Engineer: A histidine sits between a proline and a glutamate on the surface of our target, a halocyanin domain-containing protein from Halobacteria. A 64-residue minibinder is modelled against that patch.

The target sequence: MTERFSRRTFLRATAGASGIALLAGCTGASAGSDDETGGDTDGSESPAPDREMPDFDGWFDRTRNYDGVHDKTGESEVTVAVGADGNGGGFAFGPAAIKVSPGTTVVWEWTGNGGTHNVLHREGEFESELTALEGTTFEHTFEETGEYRYVCVPHETLGMVGIVVVE

The starting binder: LKELVERLFQEFLNRLPSDIDEKYENMSPYVVFEEKYLREKYGEEILREFLKSMVEWKRDYNNR

The predicted pose of the binder on its target:
């Protein structure tokens, strides 16, 4: 039973997802309640459904801040917070799941909350330093399509995990 | 200070379940409390080295 993703990091495992729960949308699940733009802004720029909720084979089962895949395709640079509010404290990546185009640089930026974090791709393609320092950044440019699952090692089993989908 | 960090990390591991898979699965809740303790008592440098030991431990776990 060694189902490691080391050999299939670039494959889209969403085909094996055990059913996307068709729950009430992710609009009520996240903080981002400054939704004053009421979806109007997103309707003009998103070429695909904004908030599909794949279960990723249970990857986000402990991730309370998972609110679907945020579509960032077409952006050259995308920021993900390290130490976002979630999982009982500052123990989250925000957003937990993003979709980007090949060639996109993702910038992880530490909020200073939740203590010491890192960003570790489970198959070893990227790994940040361990730090708690607000304003620290770590970058990776994604050239190949696939799902890239990553964790914060200290807080992984609290649900501090993430995915970058490159399509 | 490598000896101190190794001692602190081994003591931490000994407080977790003895089964290796359960030890891994339960580590994060314990780390939240341990980090607060280590930061307050020993400071950031010792805490960071402790956490590096944890990353190395997880890497070895994943290579099984």
């Amino acid at each position: 039973m060694t189902e490691r993703f080391s050999r299939r990091t670039f494959l889209r495992a969403t085909a094996g997802a055990s059913g996307i729960a068709l729950l009430a949308g992710c609009t009520g699940a996240s903080a981002g309640s400054d939704d004053e733009t009421g979806g109007d802004t997103d309707g003009s720029e998103s070429p695909a459904p904004d908030r599909e909720m794949p279960d990723f084979d249970g990857w986000f089962d402990r991730t309370r801040n998972y609110d679907g895949v945020h579509d960032k395709t077409g952006e050259s640079e995308v920021t993900v917070a390290v130490g976002a509010d979630g999982n009982g404290g500052g123990f989250a990546f925000g957003p937990a799941a993003i979709k980007v185009s090949p060639g996109t640089t993702v910038v992880w930026e530490w909020t200073g909350n939740g203590g010491t974090h890192n960003v570790l791709h489970r198959e070893g393609e990227f790994e940040s330093e361990l730090t708690a320092l607000e304003g620290t950044t770590f970058e990776h440019t994604f050239e190949e399509t696939g799902e890239y699952r990553y964790v914060c090692v200290p807080h992984e089993t609290l649900g501090m995990v993430g995915i970058v989908v490159v399509e | 200070l490598k000896e101190l960090v190794e001692r602190l990390f081994q003591e931490f591991l000994n407080r977790l379940p003895s089964d290796i898979d359960e030890k891994y699965e339960n580590m994060s809740p314990y780390v939240v409390f341990e980090e607060k303790y280590l930061r307050e008592k020993y400071g950031e440098e010792i805490l960071r080295e402790f956490l590096k030991s944890m990353v190395e431990w997880k890497r070895d776990y994943n290579n099984r």

How does it sit?

Analyst: Binder helix 2 runs across that histidine, H155, and its neighbours P154 to L158, reaching as far as T116. Helix 3 lies against the target's L130 and V153. All structures and binding effects here come from computation, and only experiments could confirm them.

Engineer: Take E25K. The binder's E25, in helix 2, forms a salt bridge with target R62 and a backbone hydrogen bond to T157. What does lysine do?

Analyst: Predicted affinity decreases sharply. K25 finds no lasting contact, and the binder adopts a different pose. Reversing the charge probably turns attraction to the arginine into repulsion. The starting design remains the baseline.

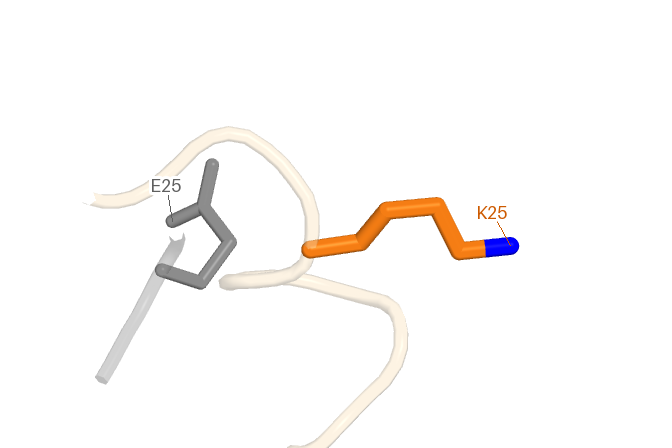
E25K has no target residue near enough to draw; close-ups show old side chains in gray, new ones in orange and target residues in blue. Throughout, dashed lines are the polar contacts of just the one model drawn; the description keeps to bonds found in a majority of the models.

Engineer: What about Y24L with M27F, both in helix 2? Y24 hydrogen-bonds to target E156, while M27 only grazes T157.

Analyst: The pair is predicted to impair binding severely. L24 has no hydroxyl to offer E156 and just brushes T157. F27 makes a backbone hydrogen bond to T157, but the binder shifts, E25 loses its own bond there, and L51 leaves target L130. Either mutation could be responsible.

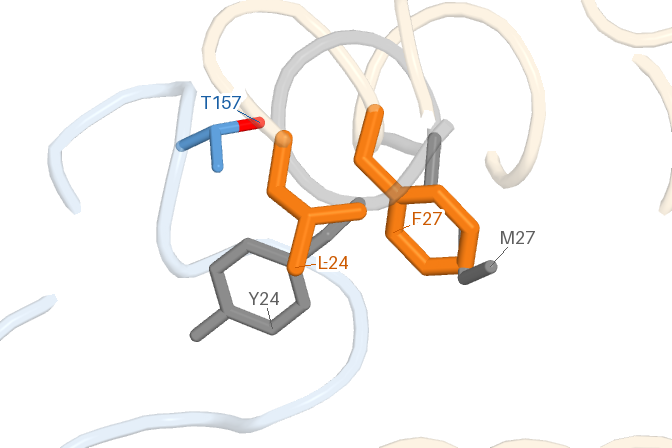
Y24L and M27F are shown with target T157.

Engineer: And M27L with V32A? M27 has that faint touch on T157, and V32, further along the helix, packs against target F91.

Analyst: That gives a large predicted loss. L27 is as peripheral as the methionine, while A32 only skims F91, H155 and L158. Reduced hydrophobic packing at position 32 is a plausible cause, though this mutant cannot separate the two mutations.

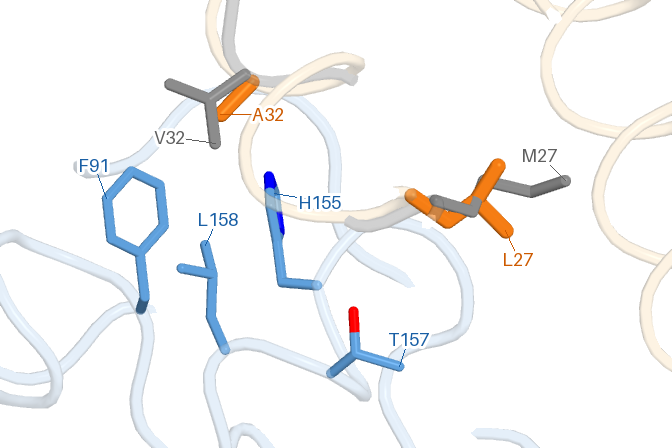
M27L and V32A appear with target F91, H155, T157 and L158.

Engineer: The binder's S28 hydrogen-bonds to the backbone of target P154, E156 and T157, bonds to T157 in other ways too, and rests against H155, T157 and L158. How does S28K fare?

Analyst: Predicted affinity decreases greatly. K28 keeps only a glancing contact with T157. As the binder moves, E25 loses its bond to T157, P29 comes off L158, and V31 comes off P154. Serine seems to fit a tight polar niche where lysine is too long.

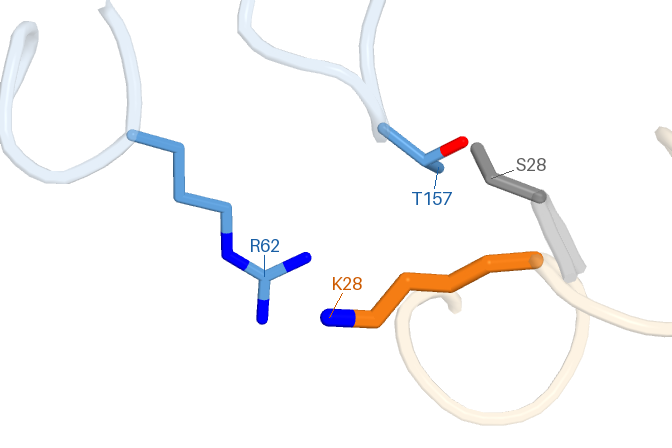
S28K is shown with target R62 and T157.

Engineer: F33 is also in helix 2, with no consistent target contact. What happens with F33S?

Analyst: This mutation is predicted to improve binding, and the mutant becomes the baseline. S33 makes no steady contact either, but the binder's Y24 and K58 now pack against target E156. The effect appears indirect, perhaps a change in how the helices settle.

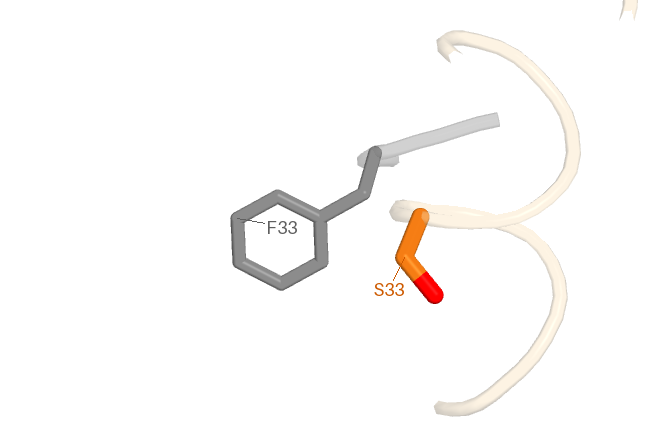
F33S is shown with no target residue close enough to draw.

Engineer: In this baseline, V55 of helix 3 packs against target V153. Is there any change with V55I?

Analyst: Yes, a large predicted loss. I55 reaches L130 as well as V153, but Y24 stops packing on E156. The extra methylene may disturb how the binder seats, so a broader local contact need not help overall.

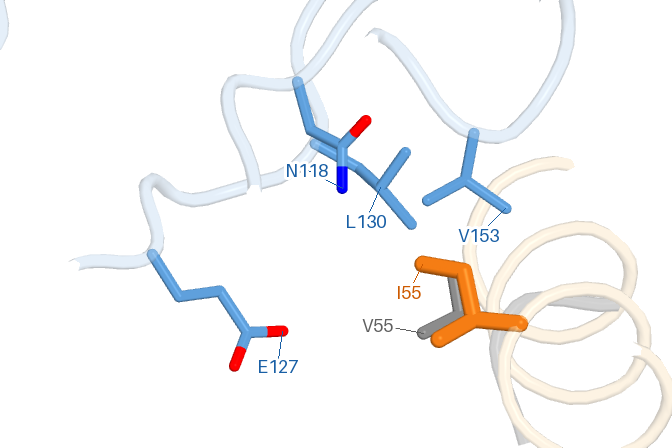
V55I appears with target N118, E127, L130 and V153.

Engineer: Suppose V55I comes with N63K. V55 rests on target V153 as before, and N63, near the binder's end, has no regular partner.

Analyst: Predicted affinity decreases, though less than with V55I alone. I55 again packs on L130 and V153, and K63 has no stable contact. The lysine may soften the loss, but the contacts don't show how. Neither mutation is kept.

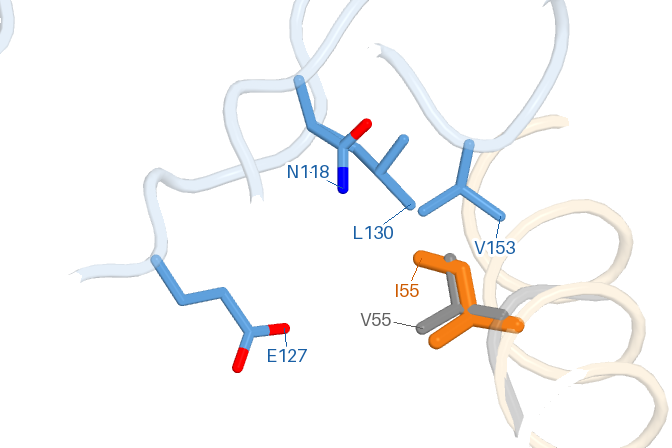
V55I, from the double mutant, is shown with target N118, E127, L130 and V153.

Engineer: How about S28A with L51V? S28 has its hydrogen bonds around target P154 to T157, and L51, in helix 3, packs against T116, L130 and P154.

Analyst: Together they are predicted to impair binding heavily, and no reliable binding arrangement emerges. Alanine removes the hydroxyl and valine shortens the hydrophobic reach. Either could matter, or both.

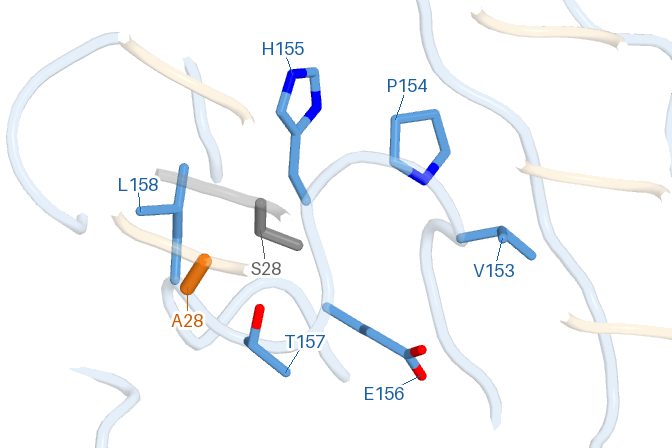
S28A is shown with the target stretch from V153 to L158.

Engineer: The binder's N62, late in helix 3, just brushes target R7. What does N62L do?

Analyst: Predicted affinity is essentially unchanged. L62 packs against target R122, presumably along the nonpolar part of the arginine, but that brings no clear benefit here. The baseline stays as it is.

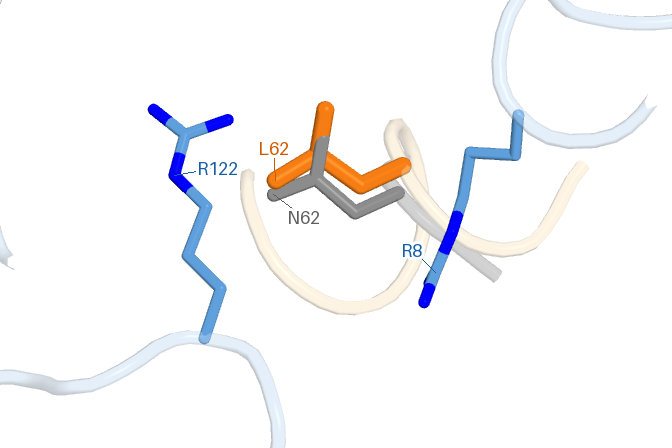
N62L appears with target R8 and R122.

Engineer: And L1S together with N62L? L1, at the binder's start, has no steady target contact, and N62 again only skims R7.

Analyst: Predicted affinity increases, so both mutations join F33S in the baseline. L62 packs on R122, while S1 has no persistent partner. Since N62L alone is neutral, the gain seems to need L1S, by itself or in combination. The contacts don't explain why.

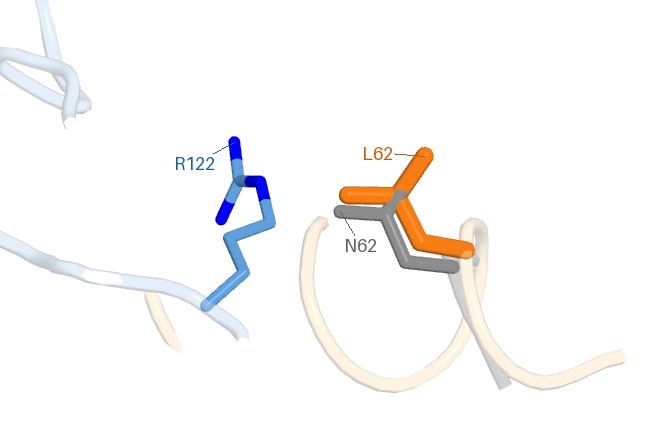
N62L, from the mutant also carrying L1S, is shown with target R122.

Engineer: Consider E25D with S28V. The binder's E25 pairs with target R62 and bonds to T157, and S28 is nestled against P154 to L158.

Analyst: The result is a large predicted loss, with no dependable placement of the binder. Aspartate keeps the charge but may fall short of R62, while valine puts a branched, nonpolar group where the hydroxyl sits. Their shares can't be separated.

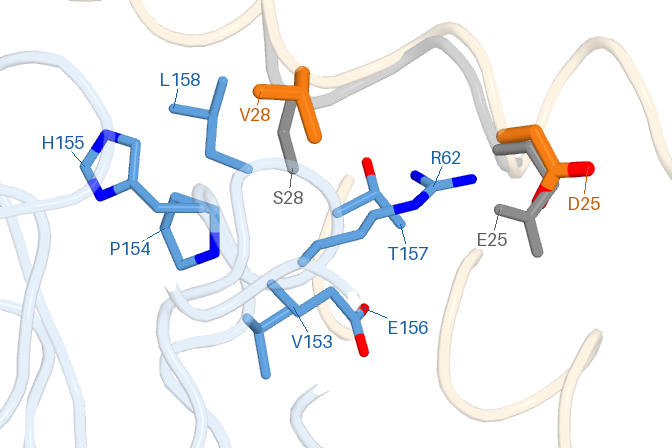
E25D and S28V are overlaid on the baseline pose, with target R62 and V153 to L158.

Engineer: K58, in helix 3, forms a salt bridge with target E156, hydrogen-bonds to the backbone of V153, and packs against both. What comes of K58I?

Analyst: Predicted binding holds about level, and the baseline keeps K58. I58 retains only the packing on V153, the pose shifts, and Y24 picks up packing on T157. Those nonpolar contacts may offset the lost polar ones, or the salt bridge may contribute little.

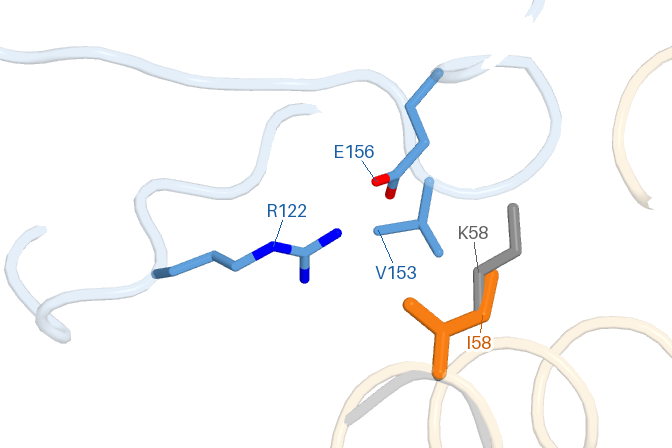
K58I appears with target R122, V153 and E156.

Engineer: E35, in helix 2, lies against target G115 and T116 and hydrogen-bonds to T116, including its backbone. How does E35T compare?

Analyst: It is predicted to impair binding badly, leaving the binder's position uncertain. Threonine can form hydrogen bonds, but it probably lacks the reach and the carboxylate that suit this loop.

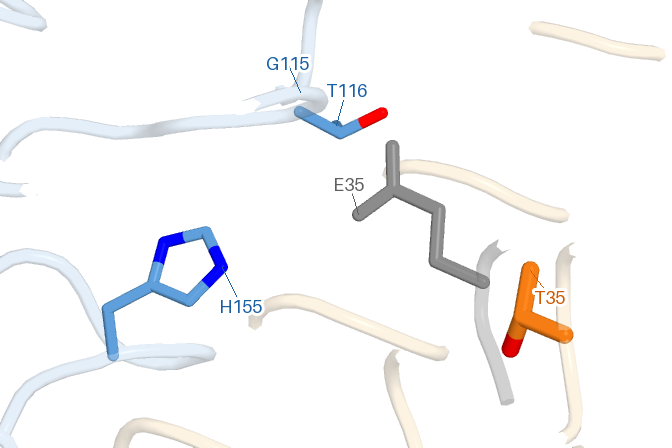
E35T is overlaid on the baseline pose, with target G115, T116 and H155.

Engineer: L47, in helix 3, makes only slight contact with target T116. What about L47F?

Analyst: Predicted affinity decreases steeply. F47 still just grazes T116, but the binder shifts. Its K52 and V55 gain packing on L130, and M54 on V153, while E35 loses its packing on G115 and T116 and a hydrogen bond to T116. The ring likely displaces E35, and the new contacts don't compensate.

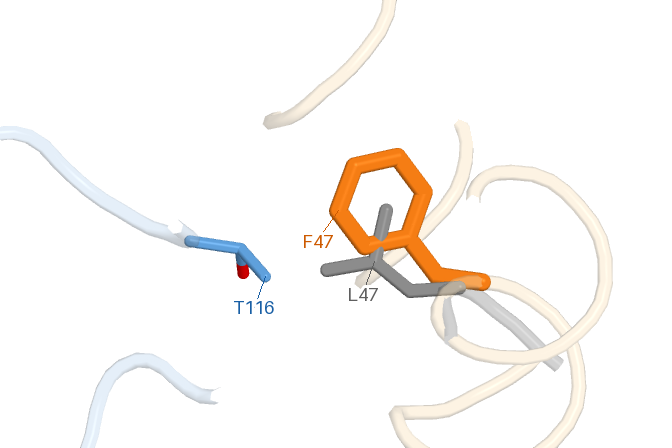
L47F is shown with target T116.

Engineer: Now E35D with L51Q. E35 engages target G115 and T116, and L51 sits against T116, L130 and P154.

Analyst: A large predicted loss follows, and no convincing complex forms in the prediction. Aspartate may be too short for the loop despite its charge, and glutamine brings a polar amide onto a largely hydrophobic patch. Neither can be blamed alone.

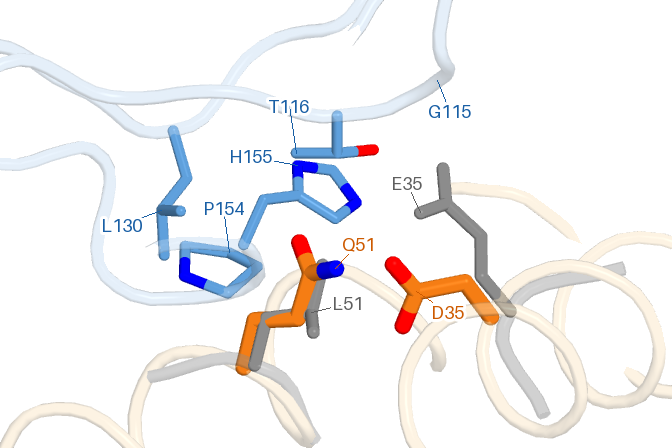
E35D and L51Q are overlaid on the baseline pose, with target G115, T116, L130, P154 and H155.

Engineer: What do Y24H and E25W do together? Y24 hydrogen-bonds to target E156 and packs against it, while E25 engages R62 and T157.

Analyst: They are predicted to impair binding greatly. H24 merely brushes R62, and W25 brushes T157. In the shifted pose, V31 gains packing on P154 and K52 on L130, but K58 loses its bond to V153 and its packing on E156, and the binder's L62 leaves R122. Losing the acid at 25 would fit E25K, though Y24H may contribute too.

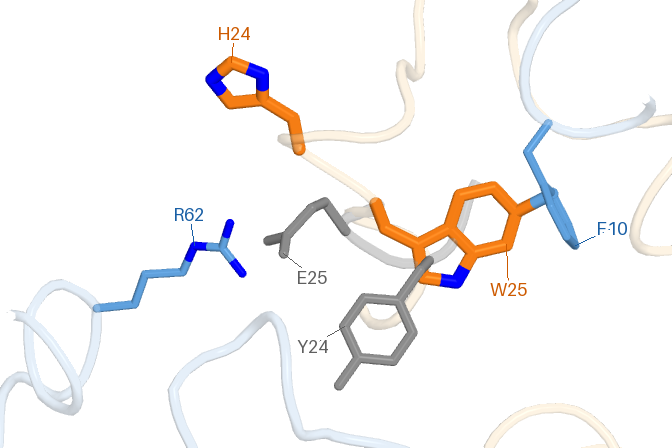
Y24H and E25W are shown with target F10 and R62.

Engineer: And E35L with L62V? E35 holds the loop at target G115 and T116, and the binder's L62 packs against R122.

Analyst: Predicted affinity decreases by a wide margin, with no trustworthy pose. Leucine's side chain cannot hydrogen-bond to T116, and valine may not reach R122. The E35T result makes position 35 the likelier cause, but this pair doesn't establish that.

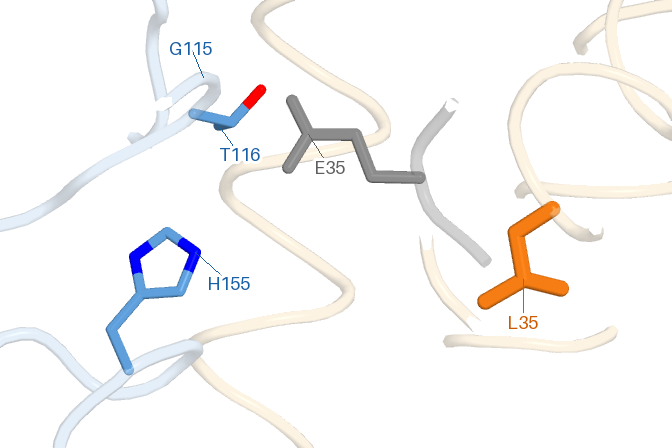
E35L is overlaid on the baseline pose, with target G115, T116 and H155.

Engineer: Which design comes out best overall?

Analyst: The one carrying L1S, F33S and N62L, with a large predicted gain over the start and a confidently modelled interface.

Its sequence: SKELVERLFQEFLNRLPSDIDEKYENMSPYVVSEEKYLREKYGEEILREFLKSMVEWKRDYLNR

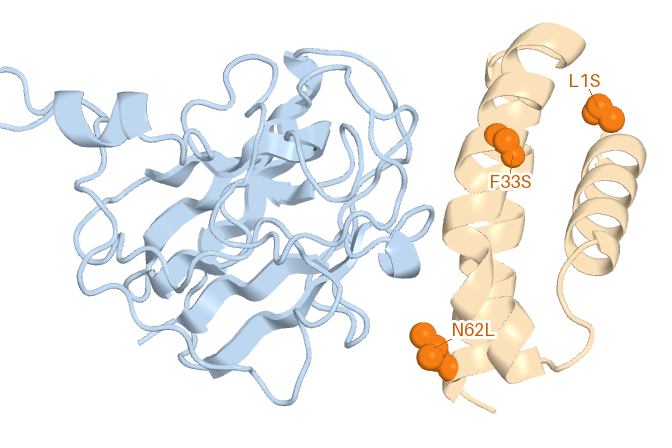
The final complex shows the target in pale blue and the binder in pale orange, with side chains that differ from the start as orange spheres.

Engineer: So what does this target want from a binder?

Analyst: Along helix 2, the predictions favor a small hydroxyl at 28 for the target's P154 to T157 backbone, flanked by glutamates at 25 for R62 and at 35 for T116. Single mutations support each of these positions. Y24 against E156, V32 against F91 and L51 against L130 and P154 also look useful, but they change only in paired mutations.

On helix 3, the predictions favor valine at 55 against V153, and accept lysine or isoleucine at 58. The binder's P29, R39, R48 and R59 contact target L158, T116, L130 and E127 respectively, but their value is untested. Both predicted gains involve replacing a hydrophobic residue outside the interface with serine, for reasons that remain unclear.

The changes to avoid, by these predictions, are a positive charge at 25, a long side chain at 28, a short one at 35, and extra bulk at 47 or 55, even when that bulk creates new contacts.